# Editing a minibinder against a bacterial glutathione-specific gamma-glutamylcyclotransferase

Target sequence: MTDVWIFGYGSLVWRPDFPYLDTRTATITGWTRRFWQGSTDHRGVPGSPGRVVTLVEAEGEICWGQAFLIDGNDRSDVMRRLDYREKGGYSLHDVEIDFPEVDAPPASGLIYIATPGNPNWLGDMPIAQIAQQVLNSVGPSGANTEYVLELADALREMGAVDHHVFDLAARVRAGG

Starting binder: QTFSDLSPEERRRLIRFFRYQFRFYRDLGNLDNLERVFRRFLRRRGFDSEEARRLYRRFLRAARDDDDDFDFDDYF

The predicted pose of the binder on its target:
Amino acid sequence: MTDVWIFGYGSLVWRPDFPYLDTRTATITGWTRRFWQGSTDHRGVPGSPGRVVTLVEAEGEICWGQAFLIDGNDRSDVMRRLDYREKGGYSLHDVEIDFPEVDAPPASGLIYIATPGNPNWLGDMPIAQIAQQVLNSVGPSGANTEYVLELADALREMGAVDHHVFDLAARVRAGG
Amino acid sequence: QTFSDLSPEERRRLIRFFRYQFRFYRDLGNLDNLERVFRRFLRRRGFDSEEARRLYRRFLRAARDDDDDFDFDDYF
Repeated sequence: MTDVWIFGYGSLVWRPDFPYLDTRTATITGWTRRFWQGSTDHRGVPGSPGRVVTLVEAEGEICWGQAFLIDGNDRSDVMRRLDYREKGGYSLHDVEIDFPEVDAPPASGLIYIATPGNPNWLGDMPIAQIAQQVLNSVGPSGANTEYVLELADALREMGAVDHHVFDLAARVRAGG
Repeated sequence: QTFSDLSPEERRRLIRFFRYQFRFYRDLGNLDNLERVFRRFLRRRGFDSEEARRLYRRFLRAARDDDDDFDFDDYF
């Protein structure tokens, strides 16, 4: 029945679709965003996947995102919602969350990460090719370009710097 | 902190947030959790307990009107 923090670094940053008690700009250390995960059920279709973010280990690097505080009595229901939303290669991990914009200590929390070797793992590719895949992908949740541009806009609004996301977003804007 | 202290934009965000929570808990059949979570959310934003309770009841009435474009100001 303990309240729990969830760290969002992808679509949760601009489209949290679950109840929460609080939300804060937050960071985690040792991880960085990469558009190396395939999406066959949101931003693409089977046989023509879109590209969405996961995290890869990056010693010393800081990843900006949004943390959400979940009521402990809701935990099972919210986690079931998130498990369904993140099916297709994501698994739940523990993480330490920092709150750079408030005077608060780090908190333990949960995060969804898609690791290499999952069925939808696409892996590294030249950023121009990732951009072309994004430009040509659409799924039930909408165009893959929407995902990339919304994430980039949300990161800029919070004052974050993410060269990978911003480079991809710039290429997507130029091709649209 | 009271609802009237919020800017029009802040009020719209709060209304949208509540409507989403209402749908989430209604679909689960668990509106008791809606009240607890929304009142805790408001308390963390500086609303006192009585104001949070009053605001919850007003928002709940508005959400039960079941109009995607309902004008929240008609209930306040």

Every structure and binding outcome here is a computed prediction, and none comes from measurement.

## R36E

R36E is likely to be very detrimental to binding relative to the incumbent, the best design so far, which here is the starting binder. Arg36, on the binder's second helix, forms a salt bridge with Asp71 in a target loop. With glutamate there, the model finds no convincing placement for the binder, plausibly because an attraction has become a repulsion between carboxylates.

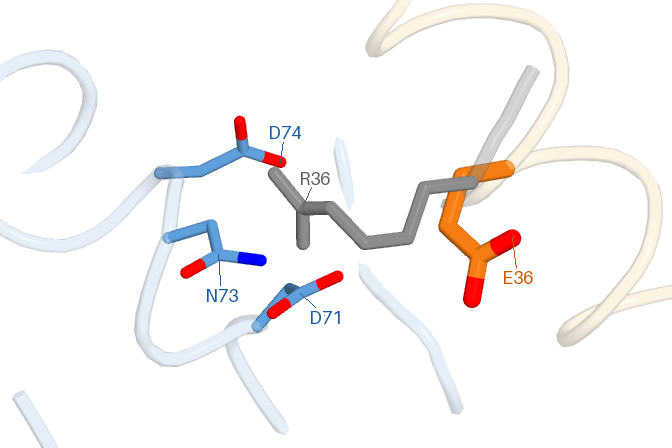
R36E beside target Asp71, Asn73 and Asp74, with the old side chain gray, the new one orange and target residues blue. Each close-up shows one of several predicted models, with close polar atoms joined by dashes; some don't hold up in repeat predictions, and the text doesn't count them.

## F24K

F24K brings a large loss in predicted affinity. Phe24, on the binder's first helix, rests against target Pro19, Asp77, Val78 and Arg81, and the lysine design cannot be docked reliably. Although Asp77 offers a negative charge, a flexible amine is probably a poor substitute for a ring that covers proline and valine, and Arg81 may repel it.

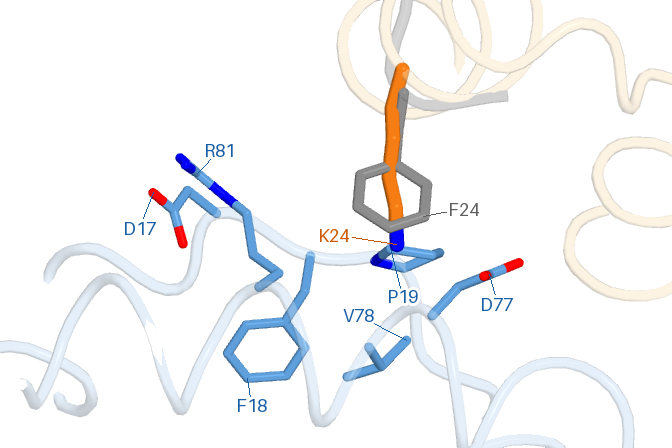
F24K superposed on the incumbent's pose, with target Pro19, Asp77, Val78 and Arg81.

## R40L

R40L is predicted to weaken binding sharply. Arg40, on the second helix, makes salt bridges to target Asp3 and Asp71 while lying against Leu21. Leucine keeps only the contact with Leu21. Nearby, binder Val37 gains contact with Leu21 and Phe41 with Asp22, while Arg44 leaves Leu21. This reshuffled packing apparently cannot pay for the lost charge pairing.

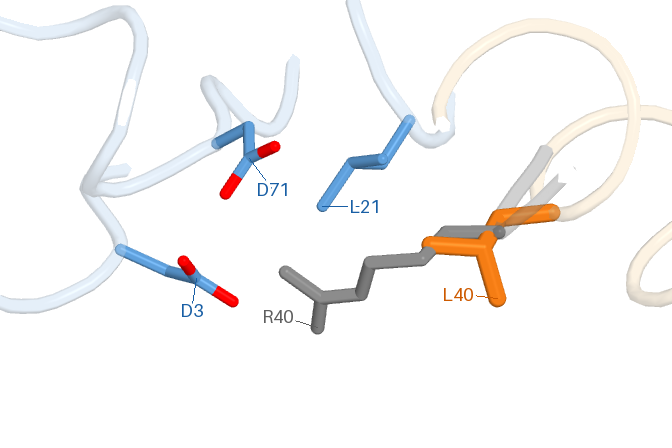
R40L with target Asp3, Leu21 and Asp71.

## R40Y

R40Y is a major setback for predicted binding, and no trustworthy complex emerges. Tyrosine could in principle cover target Leu21 and donate a hydrogen bond, but it is neutral and much less flexible than arginine. The likely problem is again that Asp3 and Asp71 lose their positive partner.

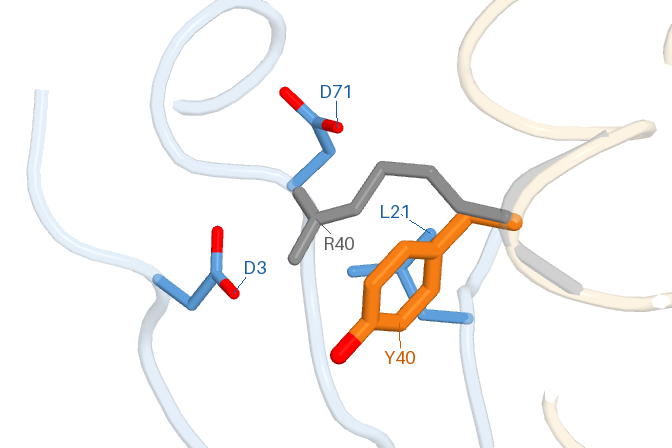
R40Y superposed on the incumbent's pose, with target Asp3, Leu21 and Asp71.

## R36K

R36K likely makes the binder far looser than the incumbent. The charge is preserved, yet the binding pose becomes uncertain. This suggests that the salt bridge to target Asp71 depends on arginine itself: its guanidinium reaches farther than a lysine amine and can engage both oxygens of a carboxylate.

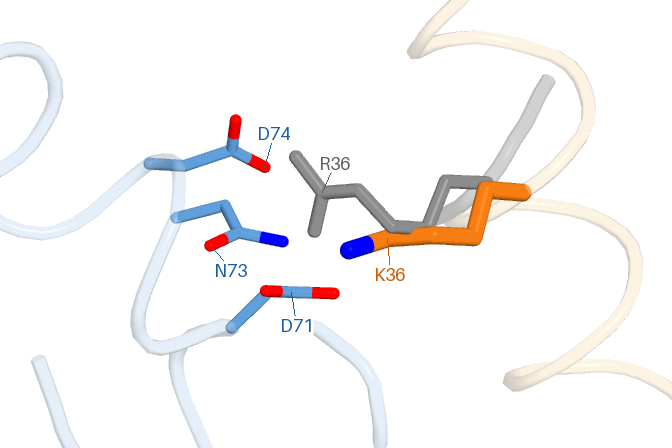
R36K with target Asp71, Asn73 and Asp74.

## R36Q

R36Q is expected to be strongly detrimental to binding. Glutamine gives up the bridge to target Asp71 and only grazes Asn73, and the binder moves. On its first helix, Phe17 meets target Leu21, and binder Tyr20 contacts the Phe18 backbone and the target's own Tyr20. Meanwhile Gln21 leaves Pro19, and Phe24 leaves Val78 and Arg81. Arg36 thus seems to help hold both helices in register.

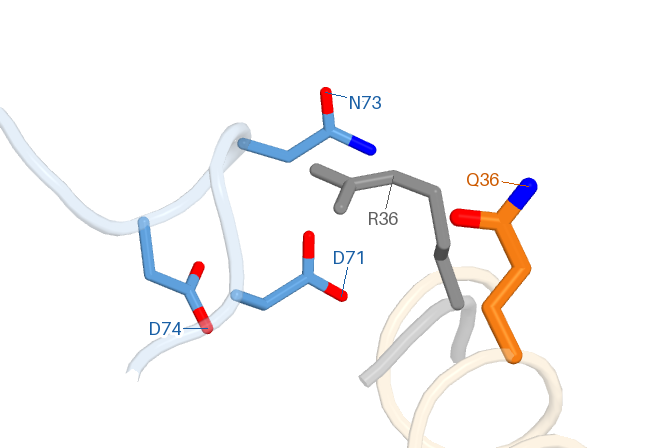
R36Q with target Asp71, Asn73 and Asp74.

## F17V+R36N+V37Y

F17V+R36N+V37Y shows a steep loss in computed affinity, with no dependable pose. Together the edits shrink the binder side chain lying on target Tyr20, remove the salt bridge to Asp71, and put a bulky ring where valine sits against that same aspartate. Losing Arg36 could be enough, given the earlier designs, but the effects cannot be separated.

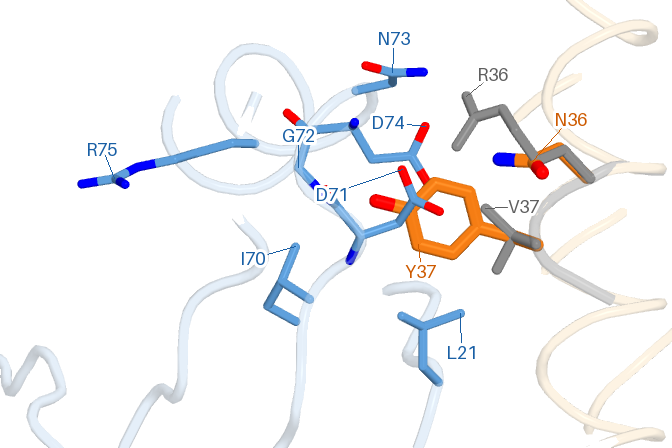
V37Y and R36N superposed on the incumbent's pose, with target residues including Leu21, Asp71, Asn73 and Asp74.

## Y25Q+R40M+R44V

Y25Q+R40M+R44V is predicted to weaken binding greatly, and the model cannot settle on a complex. In the incumbent, binder Tyr25 lies against target Pro19 and Asp74 and hydrogen-bonds to the latter. Arg40 pairs with Asp3 and Asp71, and Arg44 with Asp22. Removing the ring and both charges strips contacts from both helices, so no single edit can be blamed.

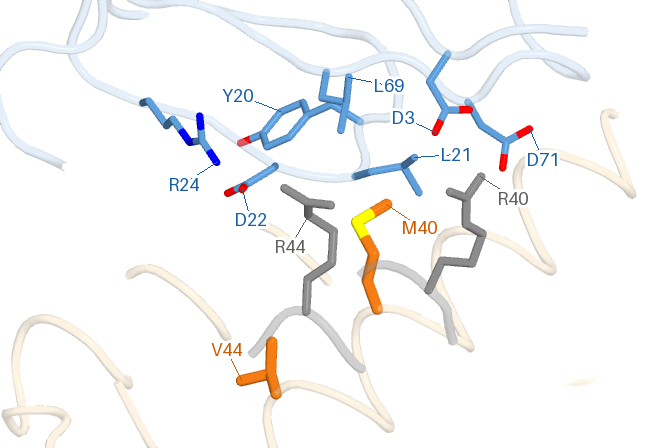
R40M and R44V superposed on the incumbent's pose, with target residues including Asp3, Leu21, Asp22 and Asp71.

## R45T

R45T amounts to a large predicted setback. Arg45, on the second helix, forms a salt bridge with Asp22 on a target strand, and the threonine design has no well-defined binding mode. Threonine is short and beta-branched, so it may both fall short of the target and sit poorly in the helix, although without a pose that remains conjecture.

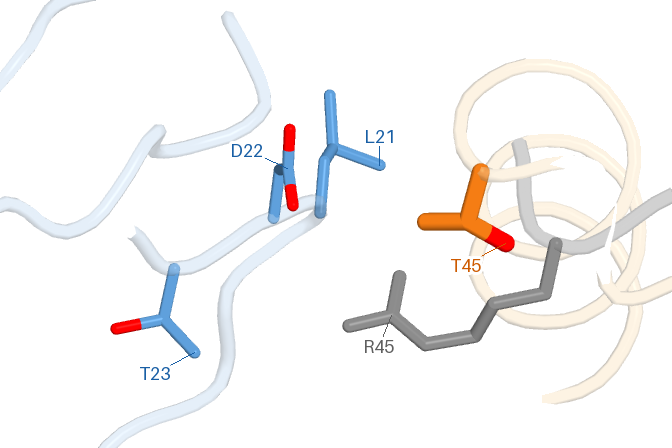
R45T with target Leu21, Asp22 and Thr23.

## R45E

R45E likely gives a much looser binder. This design does dock, and it places the new glutamate close to target Asp22. Repulsion between like charges, where the incumbent has a salt bridge, is the simplest explanation.

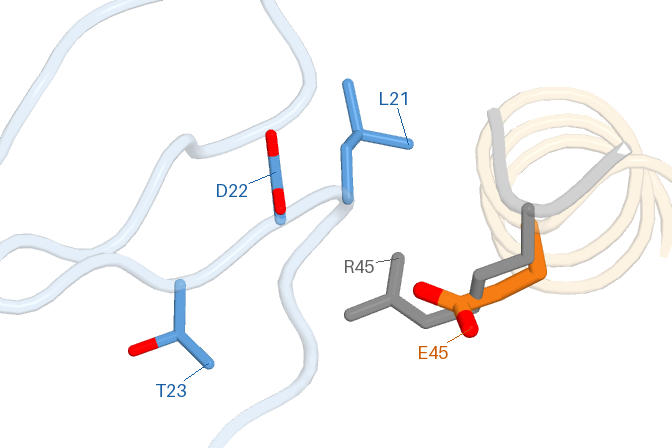
R45E with target Leu21, Asp22 and Thr23.

## R40V

R40V is likely to harm binding severely. Valine still touches target Leu21 but cannot pair with Asp3 or Asp71. The binder slides, bringing Phe41 against Asp22 while Val37 loses Asp71 and Arg44 loses Leu21. As with leucine, hydrophobic contact alone seems insufficient at position 40.

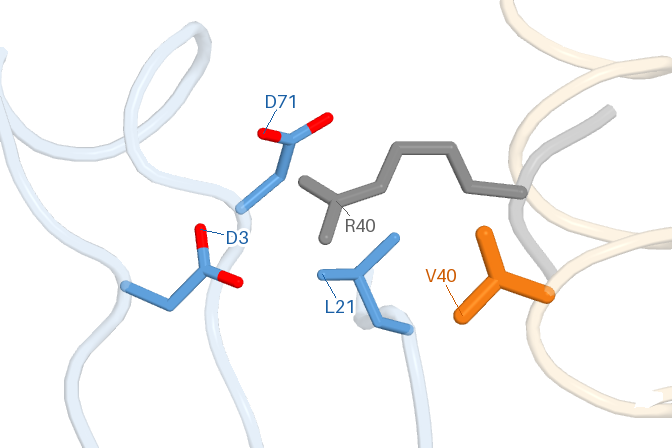
R40V with target Asp3, Leu21 and Asp71.

## R36Y

R36Y produces a large drop in modelled affinity and leaves the binder's placement in doubt. A neutral aromatic ring cannot reproduce the salt bridge to target Asp71. Acidic, amide, aromatic and even basic replacements have now all fared badly, which points to a specific need for guanidinium.

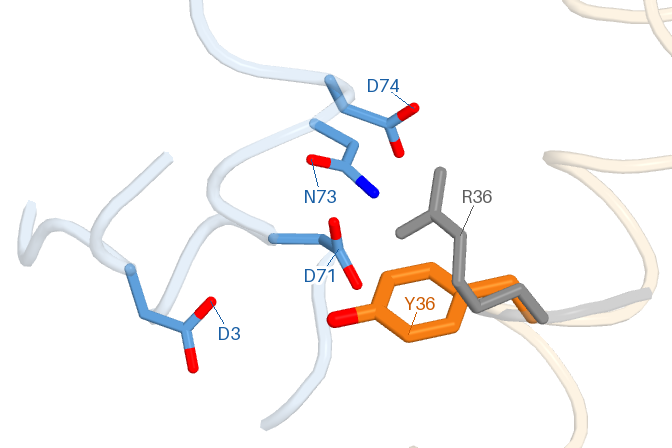
R36Y superposed on the incumbent's pose, with target Asp3, Asp71, Asn73 and Asp74.

## R44D

R44D is predicted to weaken binding substantially. Binder Arg44 lies along target Leu21 and Asp22 and forms a salt bridge with the latter, despite the nearby positive charge of Arg24. Aspartate holds no lasting contact, and the pose shifts. Binder Tyr20 meets target Phe18 and Tyr20, Gln21 trades Pro19 for the target's Tyr20 backbone, and Phe24 loses Val78 and Arg81. Reach and attraction to Asp22 apparently matter more than repulsion from Arg24.

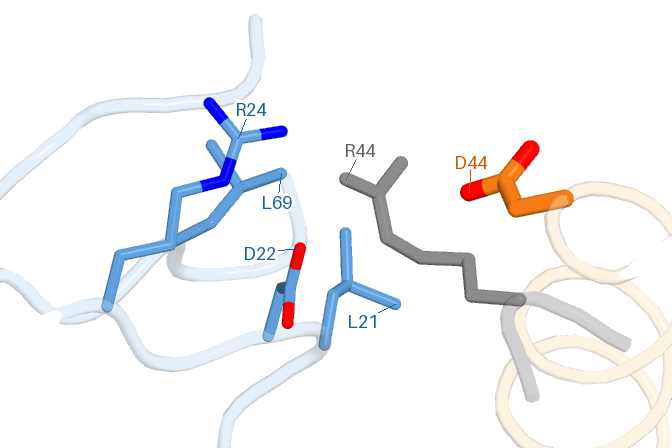
R44D with target Leu21, Asp22, Arg24 and Leu69.

## R45K

R45K is an essentially neutral change in predicted binding, and the starting binder remains the incumbent. Lysine makes no persistent contact with the target, so this salt bridge to Asp22 appears dispensable. The threonine and glutamate results may therefore reflect what those residues introduce, beta-branching or a repelling charge, more than the loss of arginine.

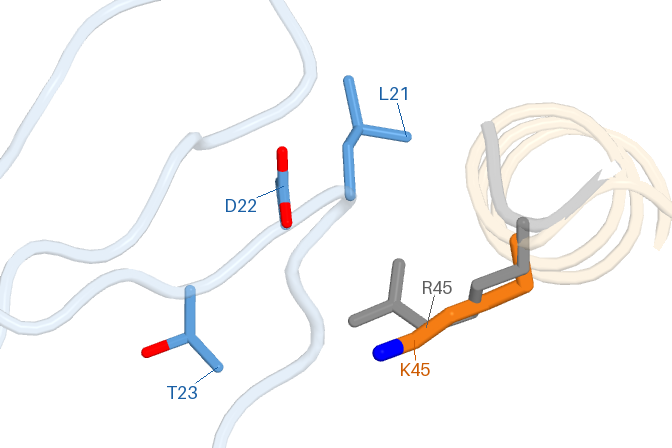
R45K with target Leu21, Asp22 and Thr23.

## Y20S

Y20S likely makes the binder tighter, and this design becomes the incumbent. Binder Tyr20, on the first helix, has no stable target contact in the starting pose, while serine just brushes Pro16 and Asp17 in a target loop. Such light contacts hardly explain the gain. The tyrosine does engage the target in the displaced R36Q and R44D poses, so removing it may disfavor a competing arrangement, or simply leave the loop more room.

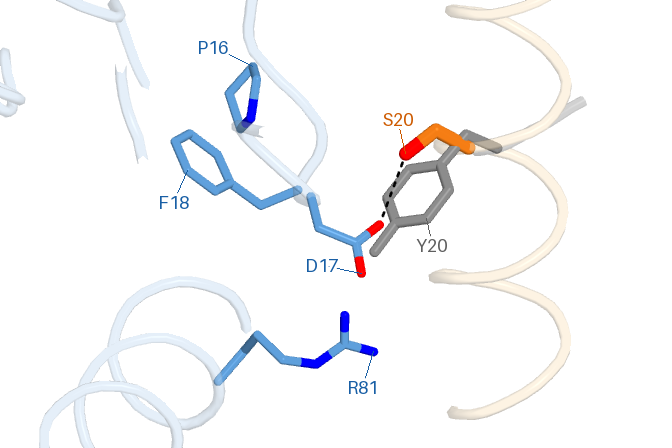
Y20S with target Pro16, Asp17, Phe18 and Arg81.

## N30K

N30K is likely beneficial for binding relative to the Y20S incumbent, and is carried forward with it. Asn30, on the binder's second helix, makes only glancing contact with Asp77 on a target helix. Lysine has the length and charge to form a salt bridge there. The gain probably comes from giving this aspartate, which already lies against binder Phe24 and Leu28, a positive partner.

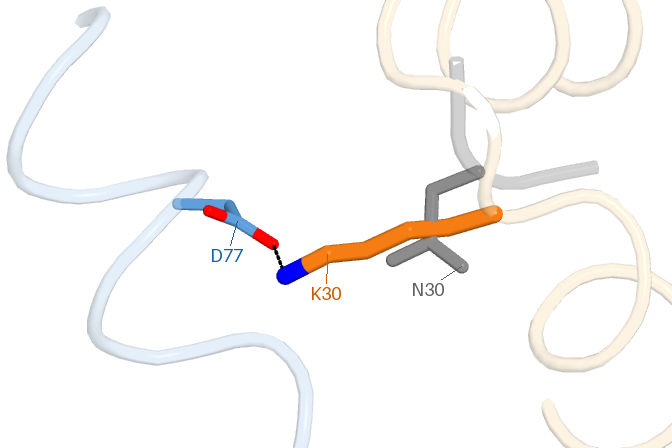
N30K with target Asp77.

## D27E

D27E gives no appreciable change in predicted affinity and is not kept. Asp27, on the binder's first helix, makes no consistent contact, whereas the longer glutamate reaches target Arg81 and forms a salt bridge. However, binder Arg36 loses a bridge to Asp74 that it makes in the current incumbent. The two changes may cancel, or the new pair may be worth little once the cost of shedding water is paid.

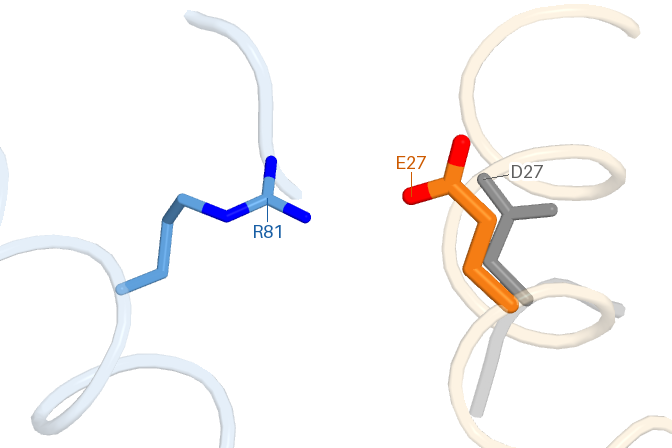
D27E with target Arg81.

## F17A+Q21A+R45Q

F17A+Q21A+R45Q is predicted to strengthen binding, and all three edits join the incumbent. On the first helix, Ala17 still contacts target Tyr20 and Ala21 still contacts Pro19, while Ser20 gains a hydrogen bond to the backbone of Pro16. On the second, Gln45 replaces the salt bridge to Asp22 with a hydrogen bond, and Arg36 lets go of Asp74. Small, helix-favoring alanines may let the binder sit closer to the target loop, but none of these edits is tested alone, so the credit belongs to the set.

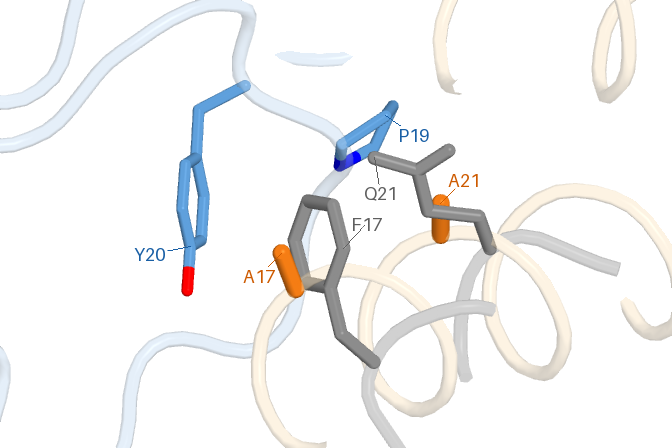
Q21A and F17A with target Pro19 and Tyr20.

## The final design

The best design overall is F17A+Y20S+Q21A+N30K+R45Q. It is predicted to bind far better than the starting binder, with a confidently modelled interface.

Final binder: QTFSDLSPEERRRLIRAFRSAFRFYRDLGKLDNLERVFRRFLRRQGFDSEEARRLYRRFLRAARDDDDDFDFDDYF

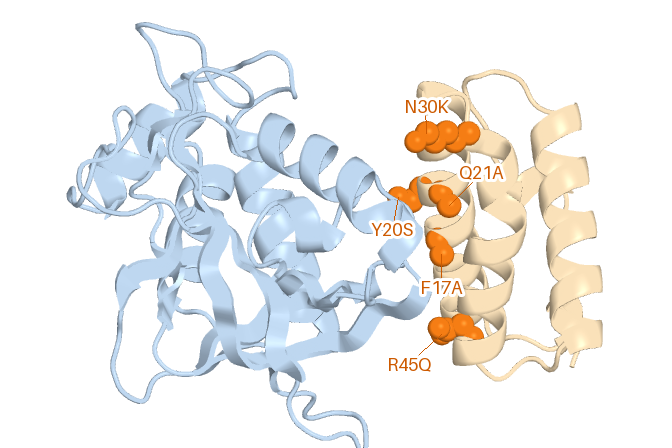
The final complex, with the target pale blue, the binder pale orange and side chains that differ from the start as orange spheres.

## What this target wants

The predictions favor a binder whose second helix presents positive charge to the target's aspartates. Arg36 pairs with Asp71, Arg40 with Asp3 and Asp71, and Arg44 with Asp22, while lysine at 30 adds a bridge to Asp77. Arginine is preferred to everything tried at 36, 40 and 44, including lysine at 36. Position 45 is more forgiving, accepting lysine or, in combination, glutamine, both long, polar and not acidic.

On the first helix, the models favor an aromatic ring at 24, which in the final design lies against target Phe18, Pro19, Asp77, Val78 and Arg81. Binder Tyr25, Leu28, Val37 and Phe41 supply further packing, though none is tested on its own. Facing the target loop from Pro16 to Tyr20, small side chains do well: serine at 20 and, as part of a combined change, alanines at 17 and 21.

The predictions argue against acidic residues facing Asp71 or Asp22, hydrophobic replacements for Arg36 or Arg40, lysine at 24 and threonine at 45. They also caution that a new salt bridge, like that from Glu27 to target Arg81, need not improve a design.